The starting design was a nanobody of 112 residues, modelled against a largely helical face of the anti-sigma F factor antagonist from Sporomusaceae.

Target sequence: MKISTHVRKEYLVIRAEGEFDVHAADEFKQTVDNALETCGARNLALSFKGVTFIDSSGVGAILSRYKRVQQLGGEVVVMNLQPQVARVLELSGLFRLLKVYQSEKQAFEGA

Starting binder sequence: EVQLVESGGGLVQAGGSLRLSCVASGITGSNDVMAWYRQPPGNERDWVATILDDVTFDADSVKGRFTVSRDNAKNTLYLQMNSLEPEDTATYYCWDLDHQIWGQGTLVTVSS

Co-folded model of the target and the binder:
Amino acid sequence: MKISTHVRKEYLVIRAEGEFDVHAADEFKQTVDNALETCGARNLALSFKGVTFIDSSGVGAILSRYKRVQQLGGEVVVMNLQPQVARVLELSGLFRLLKVYQSEKQAFEGA
Amino acid sequence: EVQLVESGGGLVQAGGSLRLSCVASGITGSNDVMAWYRQPPGNERDWVATILDDVTFDADSVKGRFTVSRDNAKNTLYLQMNSLEPEDTATYYCWDLDHQIWGQGTLVTVSS
């Protein structure tokens, strides 16, 4: 899984592509933790346009980062989900914890 | 083959308690993420709670009343339901993420 980061409106934005499985989970968590420390943002935005697959390891990685961000007083949002990934996150109950947007524009320009 | 079998449903009076079980068999990989759902009569299936390893989260409608747990040695997921209300009447299902399968369900009826 390829991961890139940038900061927008107090959000650390993570763009990812590939398969979010056991091989990607630790890299994702490490990348998020390092970037949060460096950028000073409290909120996390997950832009998963290129993510084609997610399993329990990927869901676990998202949940663990959600809890870390919540401890900082921030929120986690997700966007650009492919249908198969959206279904897994929905059935896992994560949509009750995360805000879901179609795009970065919807997430950041609707205020 | 992988199977989930729910049990523990029945008739209970409002204010009562029940403990549901979901026994997983034939698991050939991870079952780290499991969930409880419920389908009230004539309504859609609705999310109740999720467990990932030892971490749980649940719907606002059951928060403080229902507790999800599991015993990995027995491959069993539990739902402890306390302070039951008539609105909790439903067929309860368990779901496993990595195998994307549902159990057959167990009926809970809460009478006033």

All structures and binding changes described here were computed predictions, not measurements. Residues are numbered sequentially along each chain, not by an antibody convention.

The binder used its three complementarity-determining regions (CDRs) and part of its framework. In CDR1, Ser30 and Val33 met target Ser56. In CDR2, Thr50 hydrogen-bonded to the backbone of target Ser92, while Leu52 and Phe57 covered a nonpolar surface around target Leu63. In CDR3, Trp95 lay against target Leu91, Leu97 reached target Val59 and Val88, and Asp98 hydrogen-bonded to target Ser56. From the framework, Tyr37 met target Leu91, and Trp47 rested on target Gly93 and Arg96. Each mutant was made from, and compared with, the best design so far, called the baseline.

The T50W form of the binder was predicted to grip the target far less tightly. Thr50 had fitted against target Ser92 and hydrogen-bonded to its backbone, whereas the tryptophan mutant could not be placed reliably on the target. The indole was probably too large for a space suited to a small hydroxyl-bearing side chain.

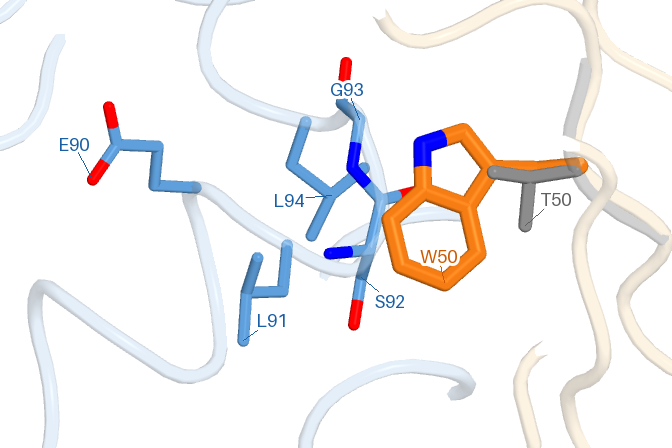
T50W laid onto the earlier pose, with the old side chain gray, the new one orange and target residues Glu90 to Leu94 blue. Each close-up shows one of several predicted models, with close polar atoms joined by dashes; the text goes by what most predictions agree on, which may be fewer bonds.

The binder was altered by T50H, and its modelled grip was thereby greatly loosened. Again no dependable binding geometry emerged. Histidine can form hydrogen bonds, but its ring presumably could not reproduce the short reach of threonine to the backbone of target Ser92.

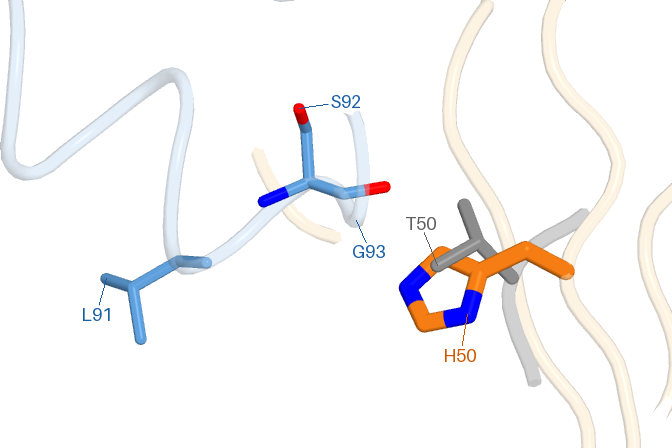
T50H beside target Leu91, Ser92 and Gly93.

Our calculations indicated that V33E + F57L strongly disfavored complex formation. Val33 had touched target Ser56, and Phe57 had spanned target Leu63, Gly93, Leu94 and Leu97. The mutant had no well-defined position on the target. Burying a charge at position 33 or shrinking the nonpolar surface at position 57 could each have been costly, but their effects could not be separated.

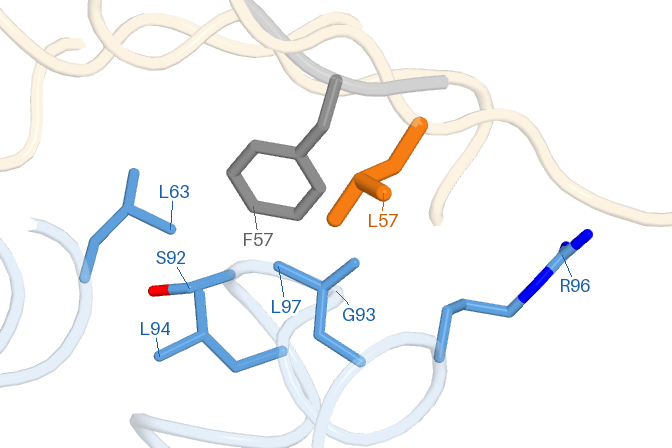
F57L among target Leu63, Gly93, Leu94, Arg96 and Leu97.

The L97Q mutant was expected to bind far less avidly than the baseline. Binder Leu97 had nestled against target Asp55, Ser56, Val59 and Val88. Glutamine kept contact with Ser56 and Val88 and added a hydrogen bond to the Ser56 backbone, but lost Asp55 and Val59. Contacts also shifted elsewhere, with binder Phe57 leaving target Gly93 and Leu94. The new hydrogen bond apparently did not repay the loss of hydrophobic packing.

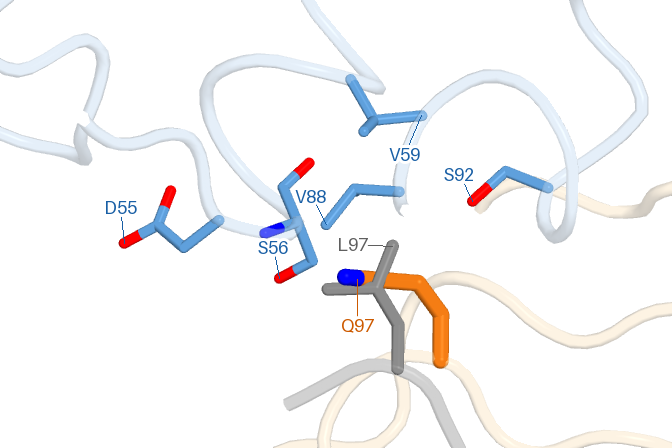
L97Q with target Asp55, Ser56, Val59, Val88 and Ser92.

With T50P in place, predicted binding was much weaker than for the baseline, and the binder's placement was uncertain. Proline lacks both a hydroxyl and a backbone amide hydrogen, so it may have removed the bond to target Ser92 and also disturbed the binder's own strand.

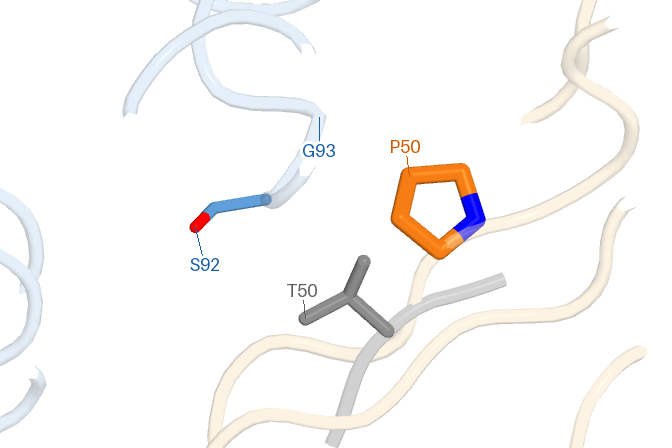
T50P next to target Ser92 and Gly93.

Under L97Y, computed binding was far worse. No trustworthy arrangement of the complex was found, so the tyrosine's contacts were unknown. A long, flat ring with a polar tip probably fitted poorly where leucine had met target Val59 and Val88.

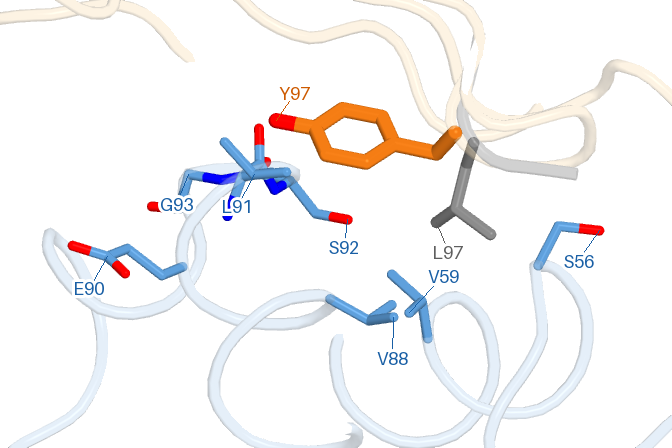
L97Y laid onto the earlier pose, near target Ser56, Val59, Val88 and Glu90 to Gly93.

The F57N form was predicted to hold the target much less tightly. Asparagine still reached target Leu63 and Leu97 but gave up the phenylalanine's contacts with Gly93 and Leu94. Gains elsewhere, including a backbone hydrogen bond from binder Thr56 to target Lys67, did not compensate. This leucine-rich patch seemed to need a broad nonpolar partner, which a small amide could not supply.

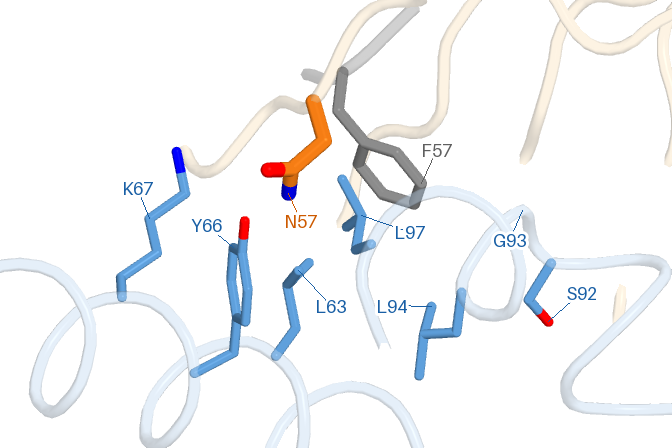
F57N with target Leu63, Tyr66, Lys67, Gly93, Leu94 and Leu97.

The binder was altered by V55L, which tightened its predicted grip. Valine had only grazed target Leu63 and Lys67, whereas leucine, longer by one carbon, packed against both. Binder Val33 also gained a backbone hydrogen bond to target Ser56 and contact with Val59, and binder Trp95 reached target Ser92, although binder Ser30 lost its hydrogen bond. The added length probably closed a gap beside the target's leucine and the hydrocarbon stem of its lysine. This mutant became the baseline.

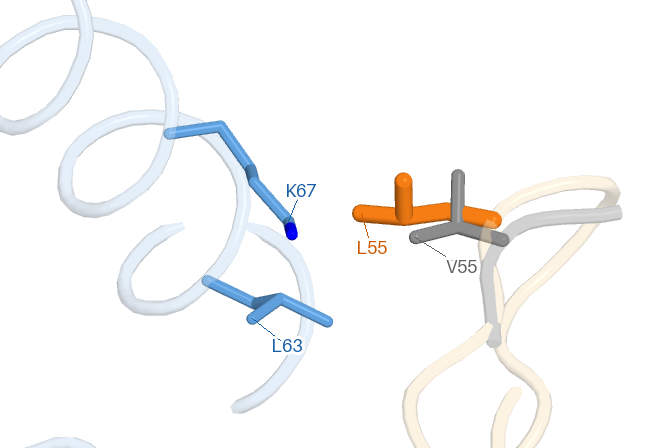
V55L beside target Leu63 and Lys67.

Our calculations indicated that L97P strongly disfavored association with the target. The leucine's contacts with target Asp55, Ser56, Val59 and Val88 all disappeared, and proline merely brushed Ser92. A side chain tied back to its own backbone was probably unable to fill the site, and may also have bent CDR3.

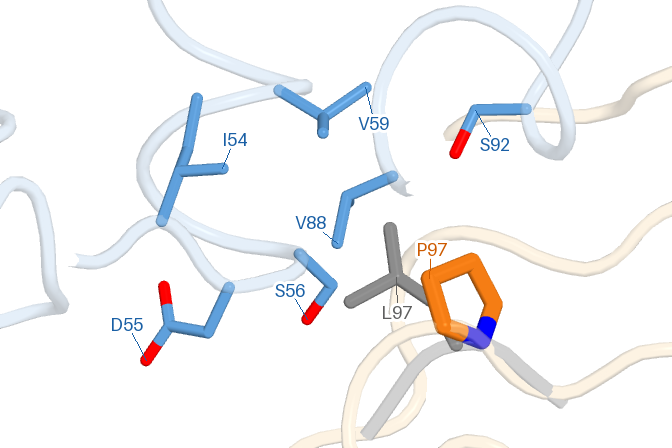
L97P with target Ile54, Asp55, Ser56, Val59, Val88 and Ser92.

The V33L + T50I mutant was expected to bind much less avidly than the baseline. Val33 had fitted against target Ser56 and Val59, and Thr50 against Ser92, but the mutant adopted no reliable pose. Isoleucine keeps the branching of threonine without its hydroxyl, so the result agreed with the earlier losses at position 50. Crowding by the larger Leu33 could also have contributed.

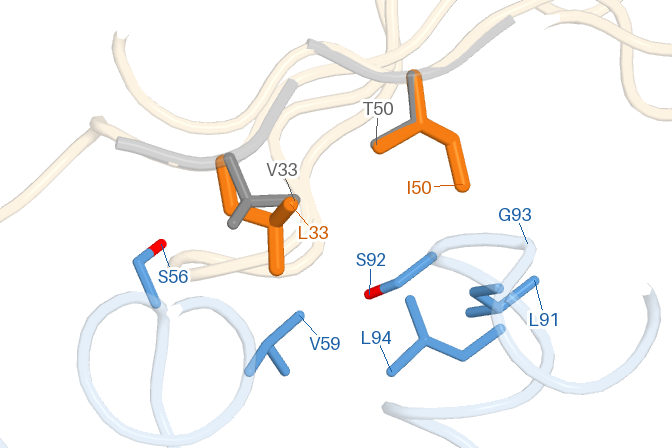
V33L + T50I laid onto the earlier pose, near target Ser56, Val59 and Leu91 to Leu94.

With D32T + L97I in place, modelled binding was weaker than for the baseline. Thr32 formed a hydrogen bond to target Ser56, which Asp32 had scarcely reached. Ile97 retained target Ser56, Val59 and Val88 but lost Asp55, and binder Trp95 drew away from target Ser92. The poorer packing appeared to outweigh the added bond.

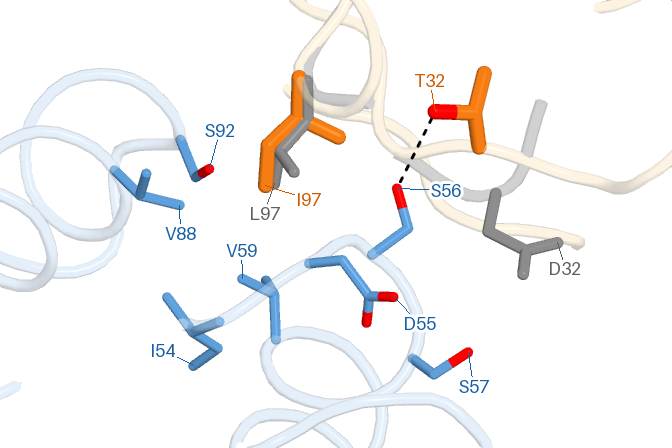
D32T + L97I with target Ile54 to Ser57, Val59, Val88 and Ser92.

Under L97I alone, predicted binding was far worse than for the baseline. The same contacts with target Asp55 and Ser92 were lost, as was the backbone hydrogen bond between binder Val33 and target Ser56. Isoleucine matches leucine in size but branches closer to the backbone, so this site seemed to select for shape as well as hydrophobicity. Comparison with the preceding mutant suggested that D32T had softened the loss.

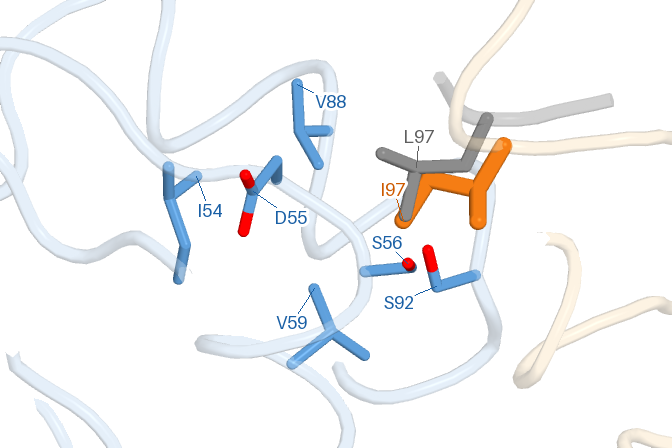
L97I with target Ile54, Asp55, Ser56, Val59, Val88 and Ser92.

The A35M + L55V form was computed to grip the target far less tightly, and it could not be positioned with confidence. L55V removed the leucine that had packed against target Leu63 and Lys67, but only restored the valine of the starting design. Suspicion therefore fell on A35M. Alanine had lain just within reach of target Leu91, and there may have been no room for methionine.

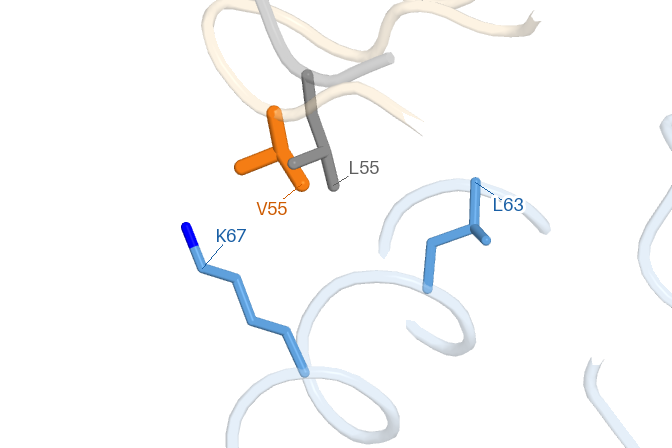
L55V beside target Leu63 and Lys67.

The binder was altered by W95S + L97S, and its predicted grip was greatly loosened. Trp95 had covered target Leu91 and Ser92, while binder Leu97 had occupied the neighboring site at target Val59 and Val88. With serines at both positions, no convincing complex formed in the model. Removing so much nonpolar surface was the likely cause, although the share due to each mutation was unknown.

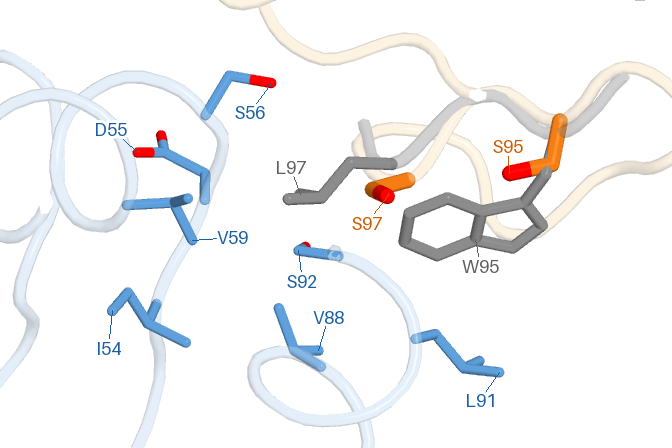
W95S + L97S laid onto the earlier pose, near target Ser56, Val59, Val88, Leu91 and Ser92.

Our calculations indicated that L52F favored complex formation. Leu52 had contacted target Gly60 and Leu63, whereas phenylalanine lay over Ser56 and Gly60. Glycine leaves the surface of a helix exposed, and a flat ring may have covered it more effectively. Binder Leu55 also gained target Ser64, binder Phe57 exchanged target Gly93 for Tyr66, and binder Tyr37 bonded to the backbone of target Glu90. L52F joined V55L in the baseline.

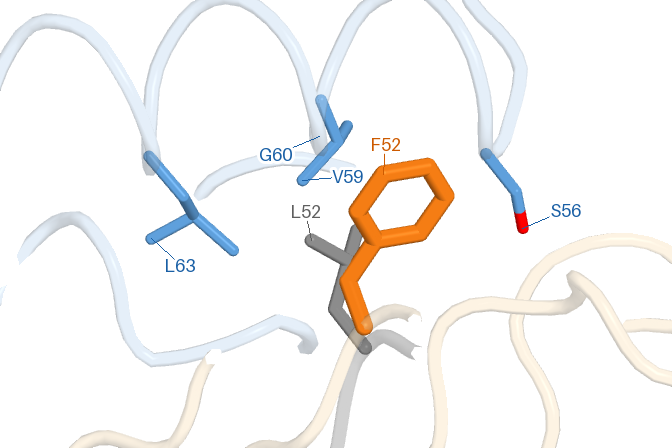
L52F with target Ser56, Val59, Gly60 and Leu63.

The D98F + Q100N mutant was expected to bind about as avidly as the baseline, and it was not retained. Asp98 had hydrogen-bonded to the side chain and backbone of target Ser56, which phenylalanine only skimmed. Position 100 traded a glancing contact with target Val88 for one with Leu91. The aspartate's bonds may have offered little net benefit, since water competes for such groups, though compensation by Asn100 could not be excluded.

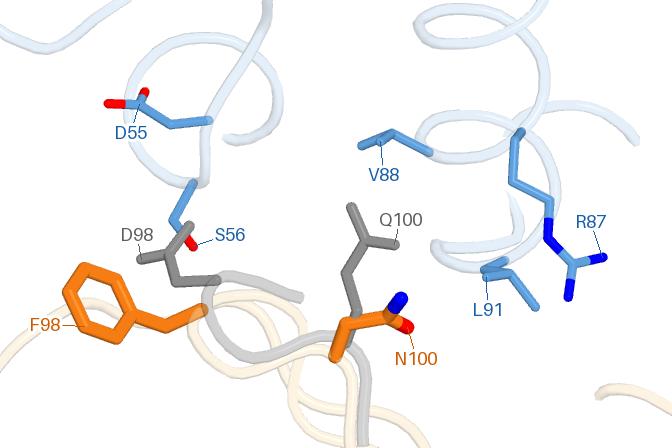
D98F + Q100N with target Asp55, Ser56, Arg87, Val88 and Leu91.

With S30D in place, computed binding was about the same as for the baseline. Ser30 no longer made a persistent contact with the target, and aspartate made none either. The new charge presumably remained in solvent, and the baseline was kept.

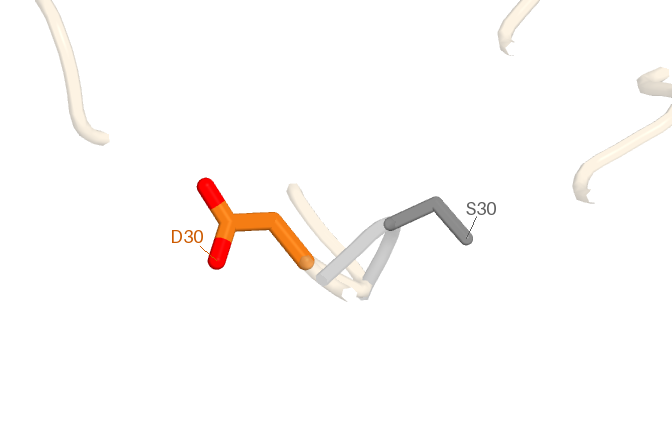
S30D, with no target residue close enough to be drawn.

Under T28I + D53E, predicted binding was better, and both mutations were carried forward. Neither position 28 in CDR1 nor position 53 in CDR2 touched the target consistently, before or after the change. Their contacts therefore did not explain the gain, and neither mutation could be credited alone.

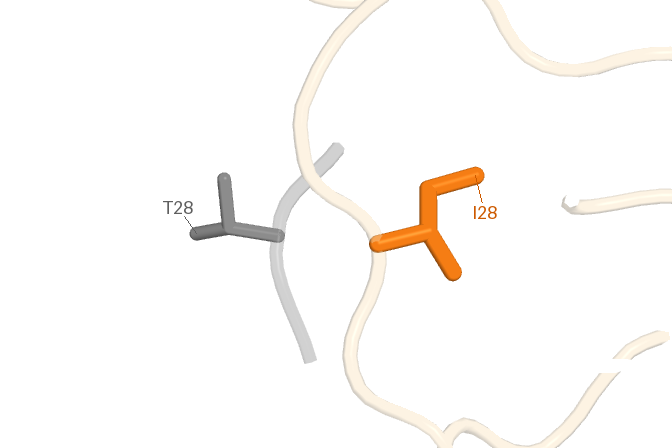
T28I, with no target residue near enough to be shown.

The best design overall carried T28I + L52F + D53E + V55L. It was predicted to bind far better than the starting design, and its interface was modelled with confidence.

Final binder sequence: EVQLVESGGGLVQAGGSLRLSCVASGIIGSNDVMAWYRQPPGNERDWVATIFEDLTFDADSVKGRFTVSRDNAKNTLYLQMNSLEPEDTATYYCWDLDHQIWGQGTLVTVSS

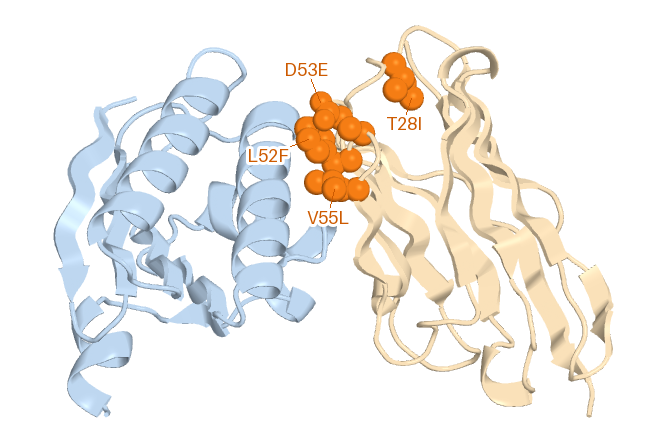
The whole final complex, with the target pale blue, the binder pale orange and the side chains that differ from the start as orange spheres.

Taken together, the predictions favored a binder that combined closely fitted nonpolar side chains with hydrogen bonds to the target's backbone. They called for leucine at binder position 97, against target Val59 and Val88, and for the small hydroxyl-bearing threonine at position 50, beside target Ser92. Along CDR2 they favored phenylalanine at 52 over target Gly60, leucine at 55 beside target Ser64, and phenylalanine at 57 against target Leu63, Tyr66, Lys67 and Leu97. Around this core in the final model, binder Val33 held target Ser56 and Val59, and binder Tyr37, Trp95 and Trp102 gathered around target Leu91. Target Arg96 lay against binder Trp47 and formed a salt bridge with binder Asp46.

Binder positions 30, 98 and 100 tolerated the changes tried, while Ile28 and Glu53 were favored as a pair for no evident structural reason. The changes to avoid, according to the predictions, were rings at position 50, a small polar residue at 57, probably added bulk at 35, and departures from leucine at 97, even to its isomer. The gains that could be traced to contacts came from modestly enlarging nonpolar CDR2 side chains that already faced the target's helix.